The nanobody in this study covered a surface of a TRCF domain-containing protein from Enterobacteriaceae where a helix lies beside strands and their connecting loops. Leucines, an isoleucine and a phenylalanine give the patch an oily character, and polar residues lie around it.

The target sequence was: DELNDLRTELVDRFGTLPDAGRFLLASATIRLEAEKLGIKRIEAHEQGGFIEFGEKHKVSPNFLISLLQNQPKTFRLDGPVRLKFVHDLSERVTRIEFIKQLLRDCADNLLEA

The starting nanobody was: QVQLVESGGGLVQPGGSLRLSCAASGIPINIFDVGWYRQAPGKQRELVARSDIGGNTDYADSVKGRFTISRDNDKSTVYLQMNSLKPEDTAVYYCNIAFRLGGAEGTEESWGQGTQVTVSS

Predicted complex (target, then binder):
């Protein structure tokens, strides 16, 4: 809610946000979504990155299994807590969009409460 | 759902050997921890052997040095080599595969129907 209010105010005052402002809001959104899902850490670089899951993360294991089995060139396990991804993320916008979409897919596939 | 089918059980004399197999029909098992459990009549199911995706193995003390877990990811099959069998090893043996990422709450398991191993004279 706080981020949505800030975004709305900035658009109303300045029209479109500059690229730097858009990246700041996208980064804050990513951190909030990751925290809700129980994700401890996300790292991304030009060729990929990883998501590090916390002990009480909320993402469905069946969804994670489907990623690993259906997209094995893109997703791999890296030890007991990390989901490694491999993708051309050399463009900063692509990197942010990839992470946002991955988190959205995770949020659409929560562990049953 | 993953189907696991055990085979290789049977009747064997003390000191003998058996090799159990567990076929995970149609799915890769490279992302799963694998294991063998056993249950004797009137007793709780107990861990016999486990192998994680990193290749680390864990064995019940009663079977160390006699049993060996292995897997063939290309054939989606888990094995248990059982040597120097004792009457105490008599039980139904169950195959298990488990997906673990993060803590225990993100775990998904599948079990086989079991195969009987009987060790007697």

Residues are numbered sequentially along each chain, with no antibody numbering scheme. Every structure and outcome below is a computed prediction, unsupported by any measurement of affinity. Each candidate carried mutations in the binder and was compared with the template, the best design up to that point.

In the starting model, the binder's CDR1 lay against the target's helix, with Ile31 and Phe32 both on Ile65. Ile53 of CDR2 rested on the target's Leu77. CDR3 ran from the helix to the strands and loops, making hydrophobic contacts through Phe99 and Leu101 and backbone hydrogen bonds through Leu101, Gly102 and Gly103.

The first candidate changed isoleucine 31 to phenylalanine and arginine 100 to isoleucine. Ile31 had nestled against the target's Ile65, Leu68 and Leu77, while Arg100 only grazed Pro80. The calculation strongly disfavored the pair, and no reliable binding pose emerged. An aromatic ring may have been too bulky for the space at 31, although the loss of the arginine could also have contributed.

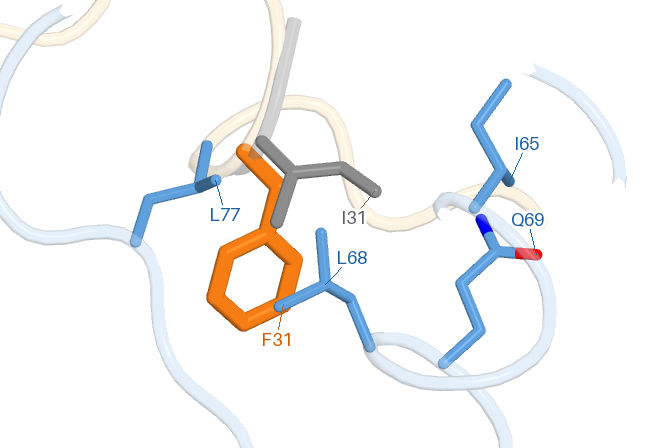
Isoleucine 31 to phenylalanine, overlaid on the template's pose near the target's Ile65, Leu68, Gln69 and Leu77, with the old side chain gray, the new one orange and target residues blue. Each close-up shows one of several predicted models, with close polar atoms joined by dashes; the text follows the consensus of the predictions, so the two can differ.

Next, isoleucine 27 to leucine was combined with leucine 101 to glutamate. Ile27 had merely brushed the target's Gln69. Leu101 had sat among Phe53, Leu77, Val81 and Arg82 of the target, its backbone hydrogen-bonded to His57. This candidate was heavily disfavored and could not be placed with confidence. Burying a carboxylate among oily groups is costly, so Glu101 was the likelier cause, though the two mutations were not separated.

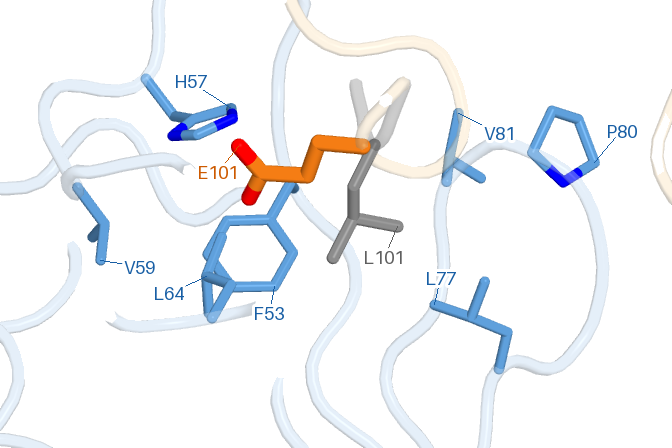
Leucine 101 to glutamate, overlaid on the template's pose among the target's Phe53, His57, Leu77 and Val81.

Glycine 102 to serine was tried alone, at a position whose backbone formed a hydrogen bond with that of the target's Pro80. Small as it was, the mutation was strongly disfavored, leaving no dependable pose. Glycine can approach a partner closely and adopt backbone angles that strain other residues, and either property might have been needed here.

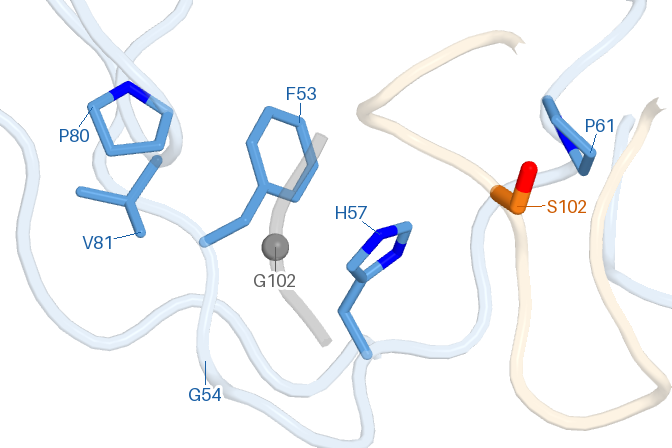
Glycine 102 to serine, overlaid on the template's pose near the target's Phe53, Gly54, Pro80 and Val81.

Leucine 101 to valine shortened the side chain that reached the target's Phe53, Leu77, Val81 and Arg82. The calculation disfavored it, and the binder's placement became uncertain. Valine is hydrophobic too, but it branches closer to the backbone and probably could not fill the same space.

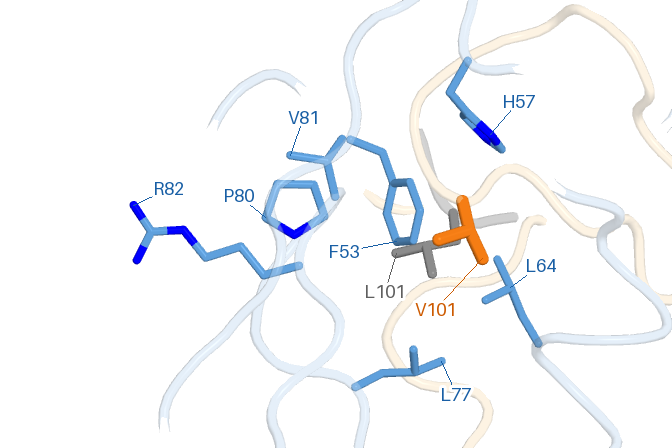
Leucine 101 to valine, with the target's Phe53, Leu77, Val81 and Arg82.

Another candidate joined glycine 102 to isoleucine with glycine 106 to leucine. The first glycine made the backbone bond to the target's Pro80, and the second lay in faint contact with His57 and Pro61. The result was disfavored by a wide margin, with no trustworthy model of the complex. Trouble at 102 would agree with the serine result, but Leu106 could have added its own cost.

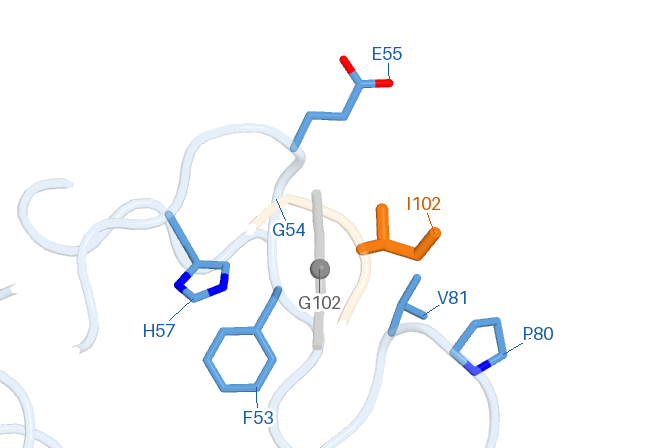
Glycine 102 to isoleucine, near the target's Phe53, Gly54, Glu55 and Pro80.

Isoleucine 31 to threonine and glutamate 108 to proline both altered contacts with the helix. Ile31 had touched the target's Ile65, Leu68 and Leu77, and Glu108 had leaned on Pro61 and Ile65. Together they were strongly disfavored and yielded no convincing pose. Threonine brings a hydroxyl to an oily spot, and proline restricts the backbone, so either could have been responsible.

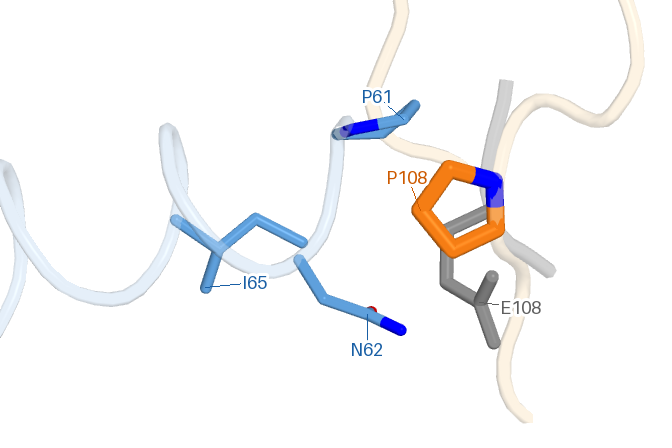
Glutamate 108 to proline, beside the target's Pro61, Asn62 and Ile65.

Isoleucine 31 to leucine, made alone, kept the size and hydrophobicity of the residue facing the target's Ile65, Leu68 and Leu77. It was disfavored by the calculation, and the pose was no longer well defined. Since the two residues are isomers, the site appeared to be sensitive to shape, including where the side chain branches.

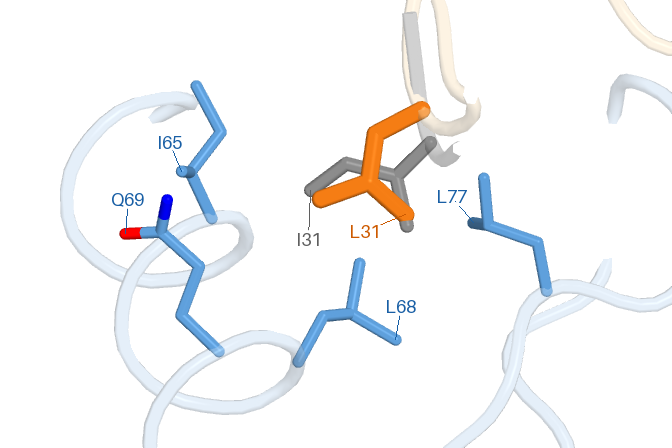
Isoleucine 31 to leucine, with the target's Ile65, Leu68, Gln69 and Leu77.

In CDR2, isoleucine 53 to lysine put a charged residue where the binder rested on the target's Leu77. The calculation was indifferent, so the template was retained. Lys53 still lay against Leu77, presumably using the hydrocarbon part of its side chain while the charged tip stayed in water.

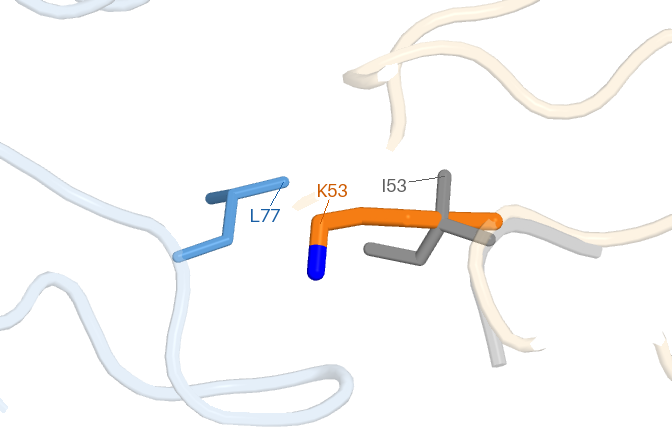
Isoleucine 53 to lysine, next to the target's Leu77.

Glycine 102 to tryptophan was then paired with glycine 106 to leucine, again replacing the backbone partner of the target's Pro80 and a residue that skimmed His57 and Pro61. The calculation came down heavily against this candidate and found no secure placement. A position that had not accepted serine seemed unlikely to hold an indole ring, though the share due to Leu106 remained unknown.

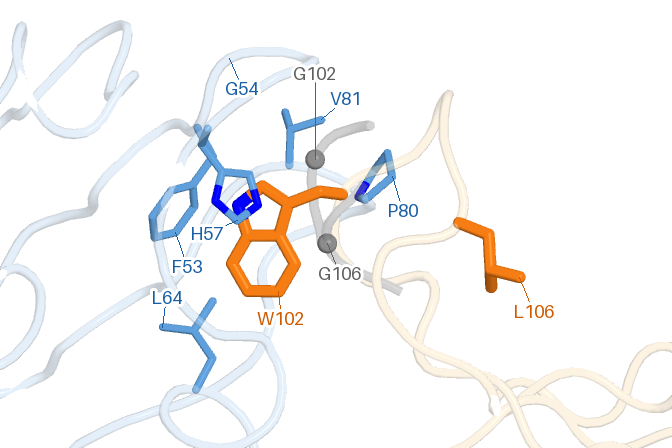
Glycine 102 to tryptophan and glycine 106 to leucine, with the target's Phe53, His57, Leu64 and Pro80 among the residues drawn.

The next candidate carried isoleucine 31 to valine and glycine 102 to alanine. These removed a carbon from the contact with the target's Ile65, Leu68 and Leu77 and added one beside the bond to Pro80. The pair was disfavored, and its pose was unreliable. The penalty was milder than for the earlier candidates altered at 102, perhaps because alanine is the smallest step away from glycine.

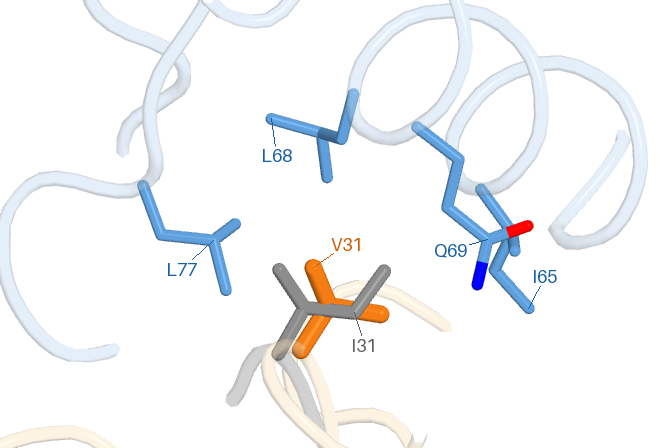
Isoleucine 31 to valine, facing the target's Ile65, Leu68, Gln69 and Leu77.

Alanine 104 to lysine changed a CDR3 residue that had only a glancing contact with the target's Glu55. It was strongly disfavored, and the complex could not be modelled with confidence. A lysine near a glutamate might have been expected to help, and the contacts did not explain the result.

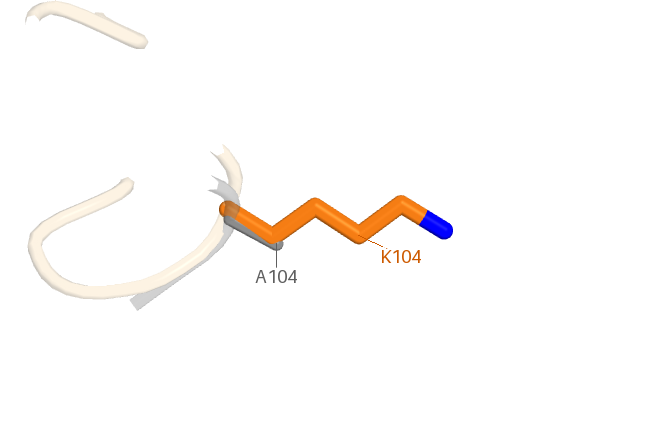
Alanine 104 to lysine, with no target residue near enough to be drawn.

Isoleucine 53 to proline came together with alanine 104 to serine. Ile53 had lain on the target's Leu77, and Ala104 at the fringe of Glu55. The calculation favored this candidate, which became the template. Pro53 kept the Leu77 contact, and Ser104 formed a backbone-to-backbone hydrogen bond with Glu55, although the binder's Phe99 lost touch with Leu77. Proline may have stiffened CDR2, or the new bond may have steadied CDR3, but neither mutation was tested alone.

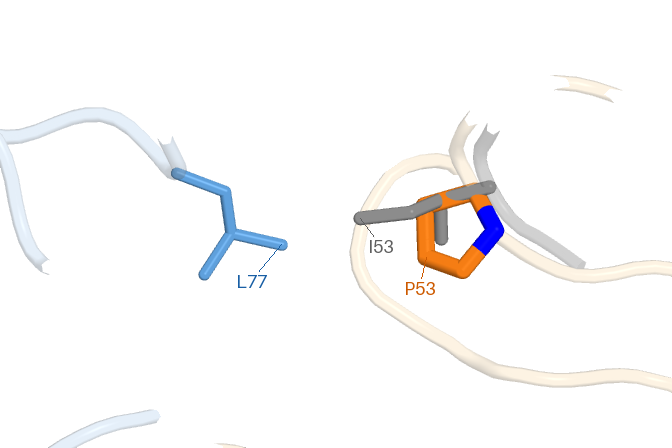
Isoleucine 53 to proline, next to the target's Leu77.

On this template, threonine 107 to glutamine lengthened a residue that scarcely reached the target's Pro61. It was neither favored nor disfavored, and was set aside. Gln107 settled against Pro61, while the binder's Ile31 gained contact with Gln69 and Ser104 gained a hydrogen bond to Glu55. Additional contacts in a model did not necessarily mean better predicted binding.

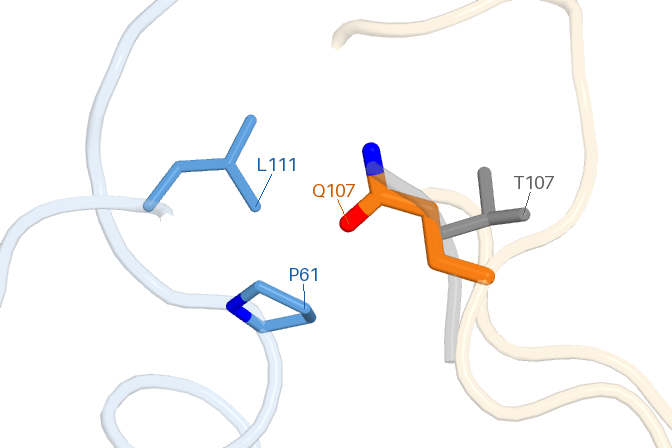
Threonine 107 to glutamine, near the target's Pro61 and Leu111.

Leucine 101 to tryptophan enlarged the side chain lodged among the target's Phe53, Leu77, Val81 and Arg82. The calculation strongly disfavored it and gave no credible pose. Taken with the valine result, this suggested a pocket of limited size, which leucine filled and tryptophan overcrowded.

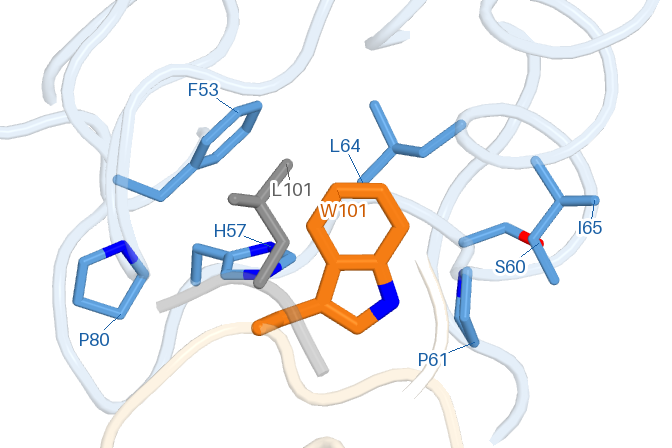
Leucine 101 to tryptophan, overlaid on the template's pose near the target's Phe53, His57, Pro61 and Leu64.

Isoleucine 31 to valine returned, now with glycine 102 to threonine, affecting the contact with the target's Ile65, Leu68 and Leu77 and the backbone bond to Pro80. This combination was sharply disfavored, with the binder's position unresolved. The penalty exceeded that of the valine and alanine pair, consistent with crowding at 102, although the template had changed in between.

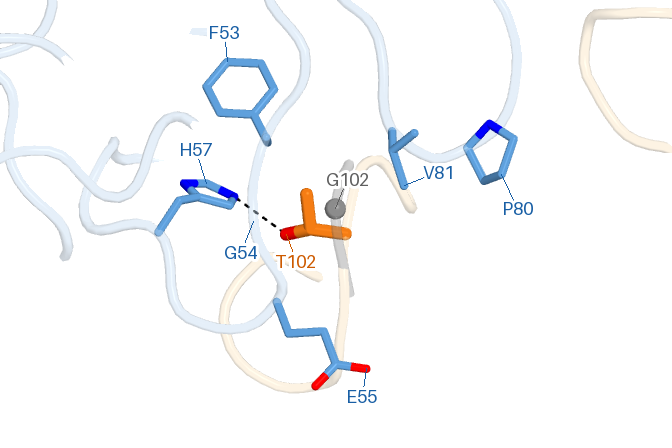
Glycine 102 to threonine, near the target's Phe53, Gly54, Glu55 and Pro80.

Phenylalanine 32 to tyrosine added a hydroxyl to the CDR1 ring that lay on the target's Ile65. This mutation was favored by the calculation and joined Pro53 and Ser104 in the template. Tyr32 stayed on Ile65 and made no new hydrogen bond to the target, so the contacts offered no clear explanation. The hydroxyl may simply have suited a partly exposed position.

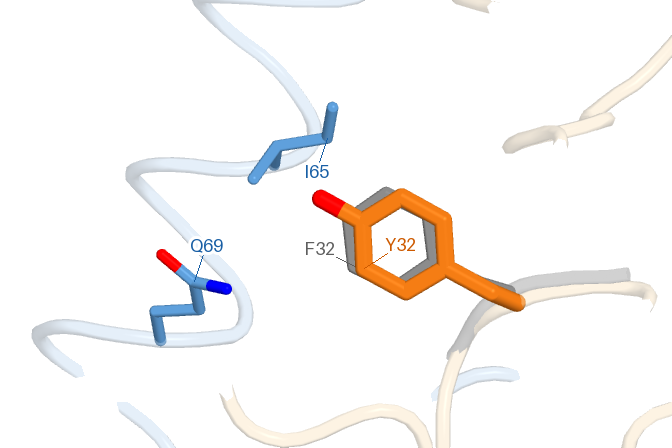
Phenylalanine 32 to tyrosine, with the target's Ile65 and Gln69.

Proline 28 to lysine was then combined with threonine 107 to glutamine. Pro28 had been in marginal contact with the target's Gln69, as had Thr107 with Pro61. The calculation favored the pair, and both were carried forward. The backbone of Lys28 hydrogen-bonded to Gln69, and the binder's Ile31 also met Gln69, while Gln107 only brushed Pro61. Replacing proline frees a backbone NH and loosens the chain, which might have allowed the new bond. The neutral result for Gln107 on an earlier template pointed toward Lys28, without excluding a joint effect.

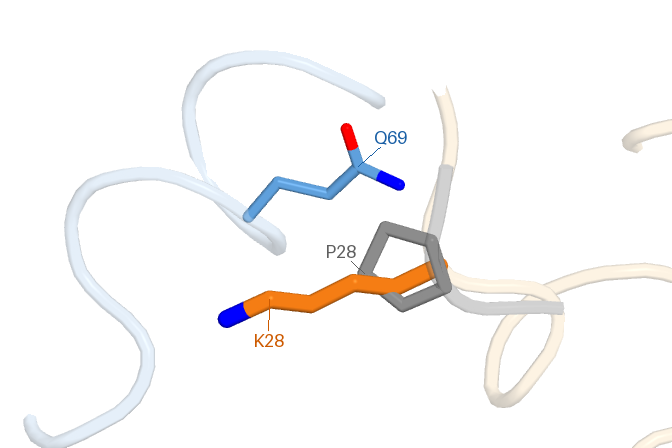
Proline 28 to lysine, beside the target's Gln69.

Isoleucine 31 to threonine was also tried with glycine 106 to leucine. Ile31 now touched the target's Ile65, Leu68, Gln69 and Leu77, and Gly106 lightly contacted Pro61 and Leu111. The candidate was strongly disfavored. In a shifted pose, Thr31 kept Leu68 and hydrogen-bonded to Gln69 but lost Ile65 and Leu77, while Leu106 pressed against His57 and Leu111. The polar bond may have been a poor exchange for hydrophobic packing, or Leu106 may have displaced the binder.

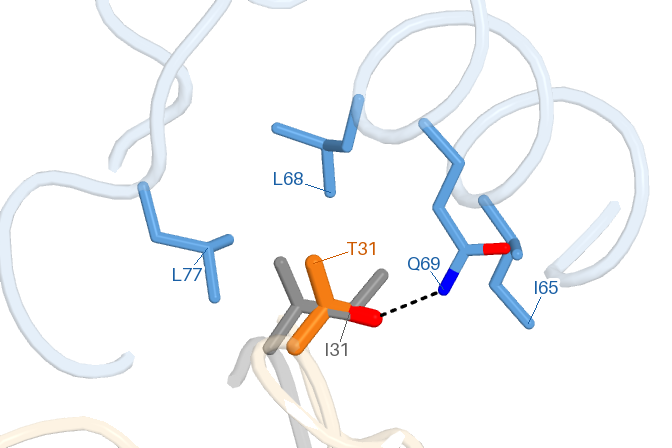
Isoleucine 31 to threonine, with the target's Ile65, Leu68, Gln69 and Leu77.

The best design overall was therefore the template carrying Lys28, Tyr32, Pro53, Ser104 and Gln107. The calculation strongly favored it over the starting nanobody, though its predicted interface was only moderately confident.

Its sequence was: QVQLVESGGGLVQPGGSLRLSCAASGIKINIYDVGWYRQAPGKQRELVARSDPGGNTDYADSVKGRFTISRDNDKSTVYLQMNSLKPEDTAVYYCNIAFRLGGSEGQEESWGQGTQVTVSS

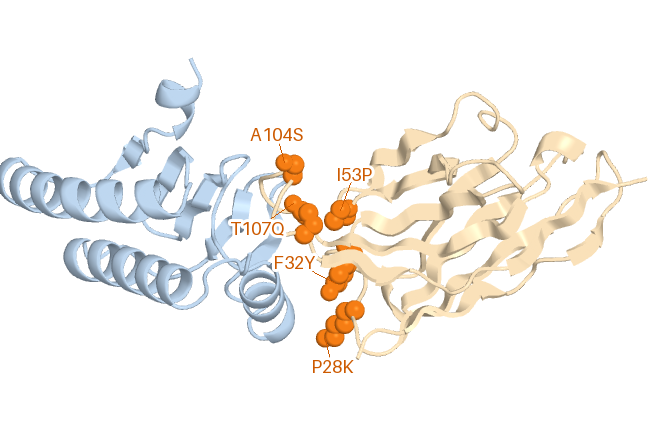
The final complex, with the target pale blue, the binder pale orange and the side chains that differ from the start shown as orange spheres.

The predictions favored a binder that fitted this hydrophobic surface closely. Isoleucine was preferred at binder position 31, against the target's Ile65, Leu68, Gln69 and Leu77, and leucine at 101, against Phe53, Leu77, Val81 and Arg82. Glycine was preferred at 102, where the backbone bonded to the target's Pro80, next to the bond from Leu101 to His57. Phe99 covered the target's Pro61, Leu64, Ile65 and Leu68 but was never varied, and Glu108 lay along Pro61, Asn62 and Ile65.

The gains came around this core, from tyrosine at 32, from proline at 53 paired with serine at 104, and from lysine at 28, with its backbone bond to the target's Gln69, paired with glutamine at 107. The calculation argued against changing the size, branching or polarity of Ile31 or Leu101, adding a side chain at 102, or placing lysine at 104. Leucine at 106 and proline at 108 also appeared only in disfavored candidates, but always alongside another suspect mutation.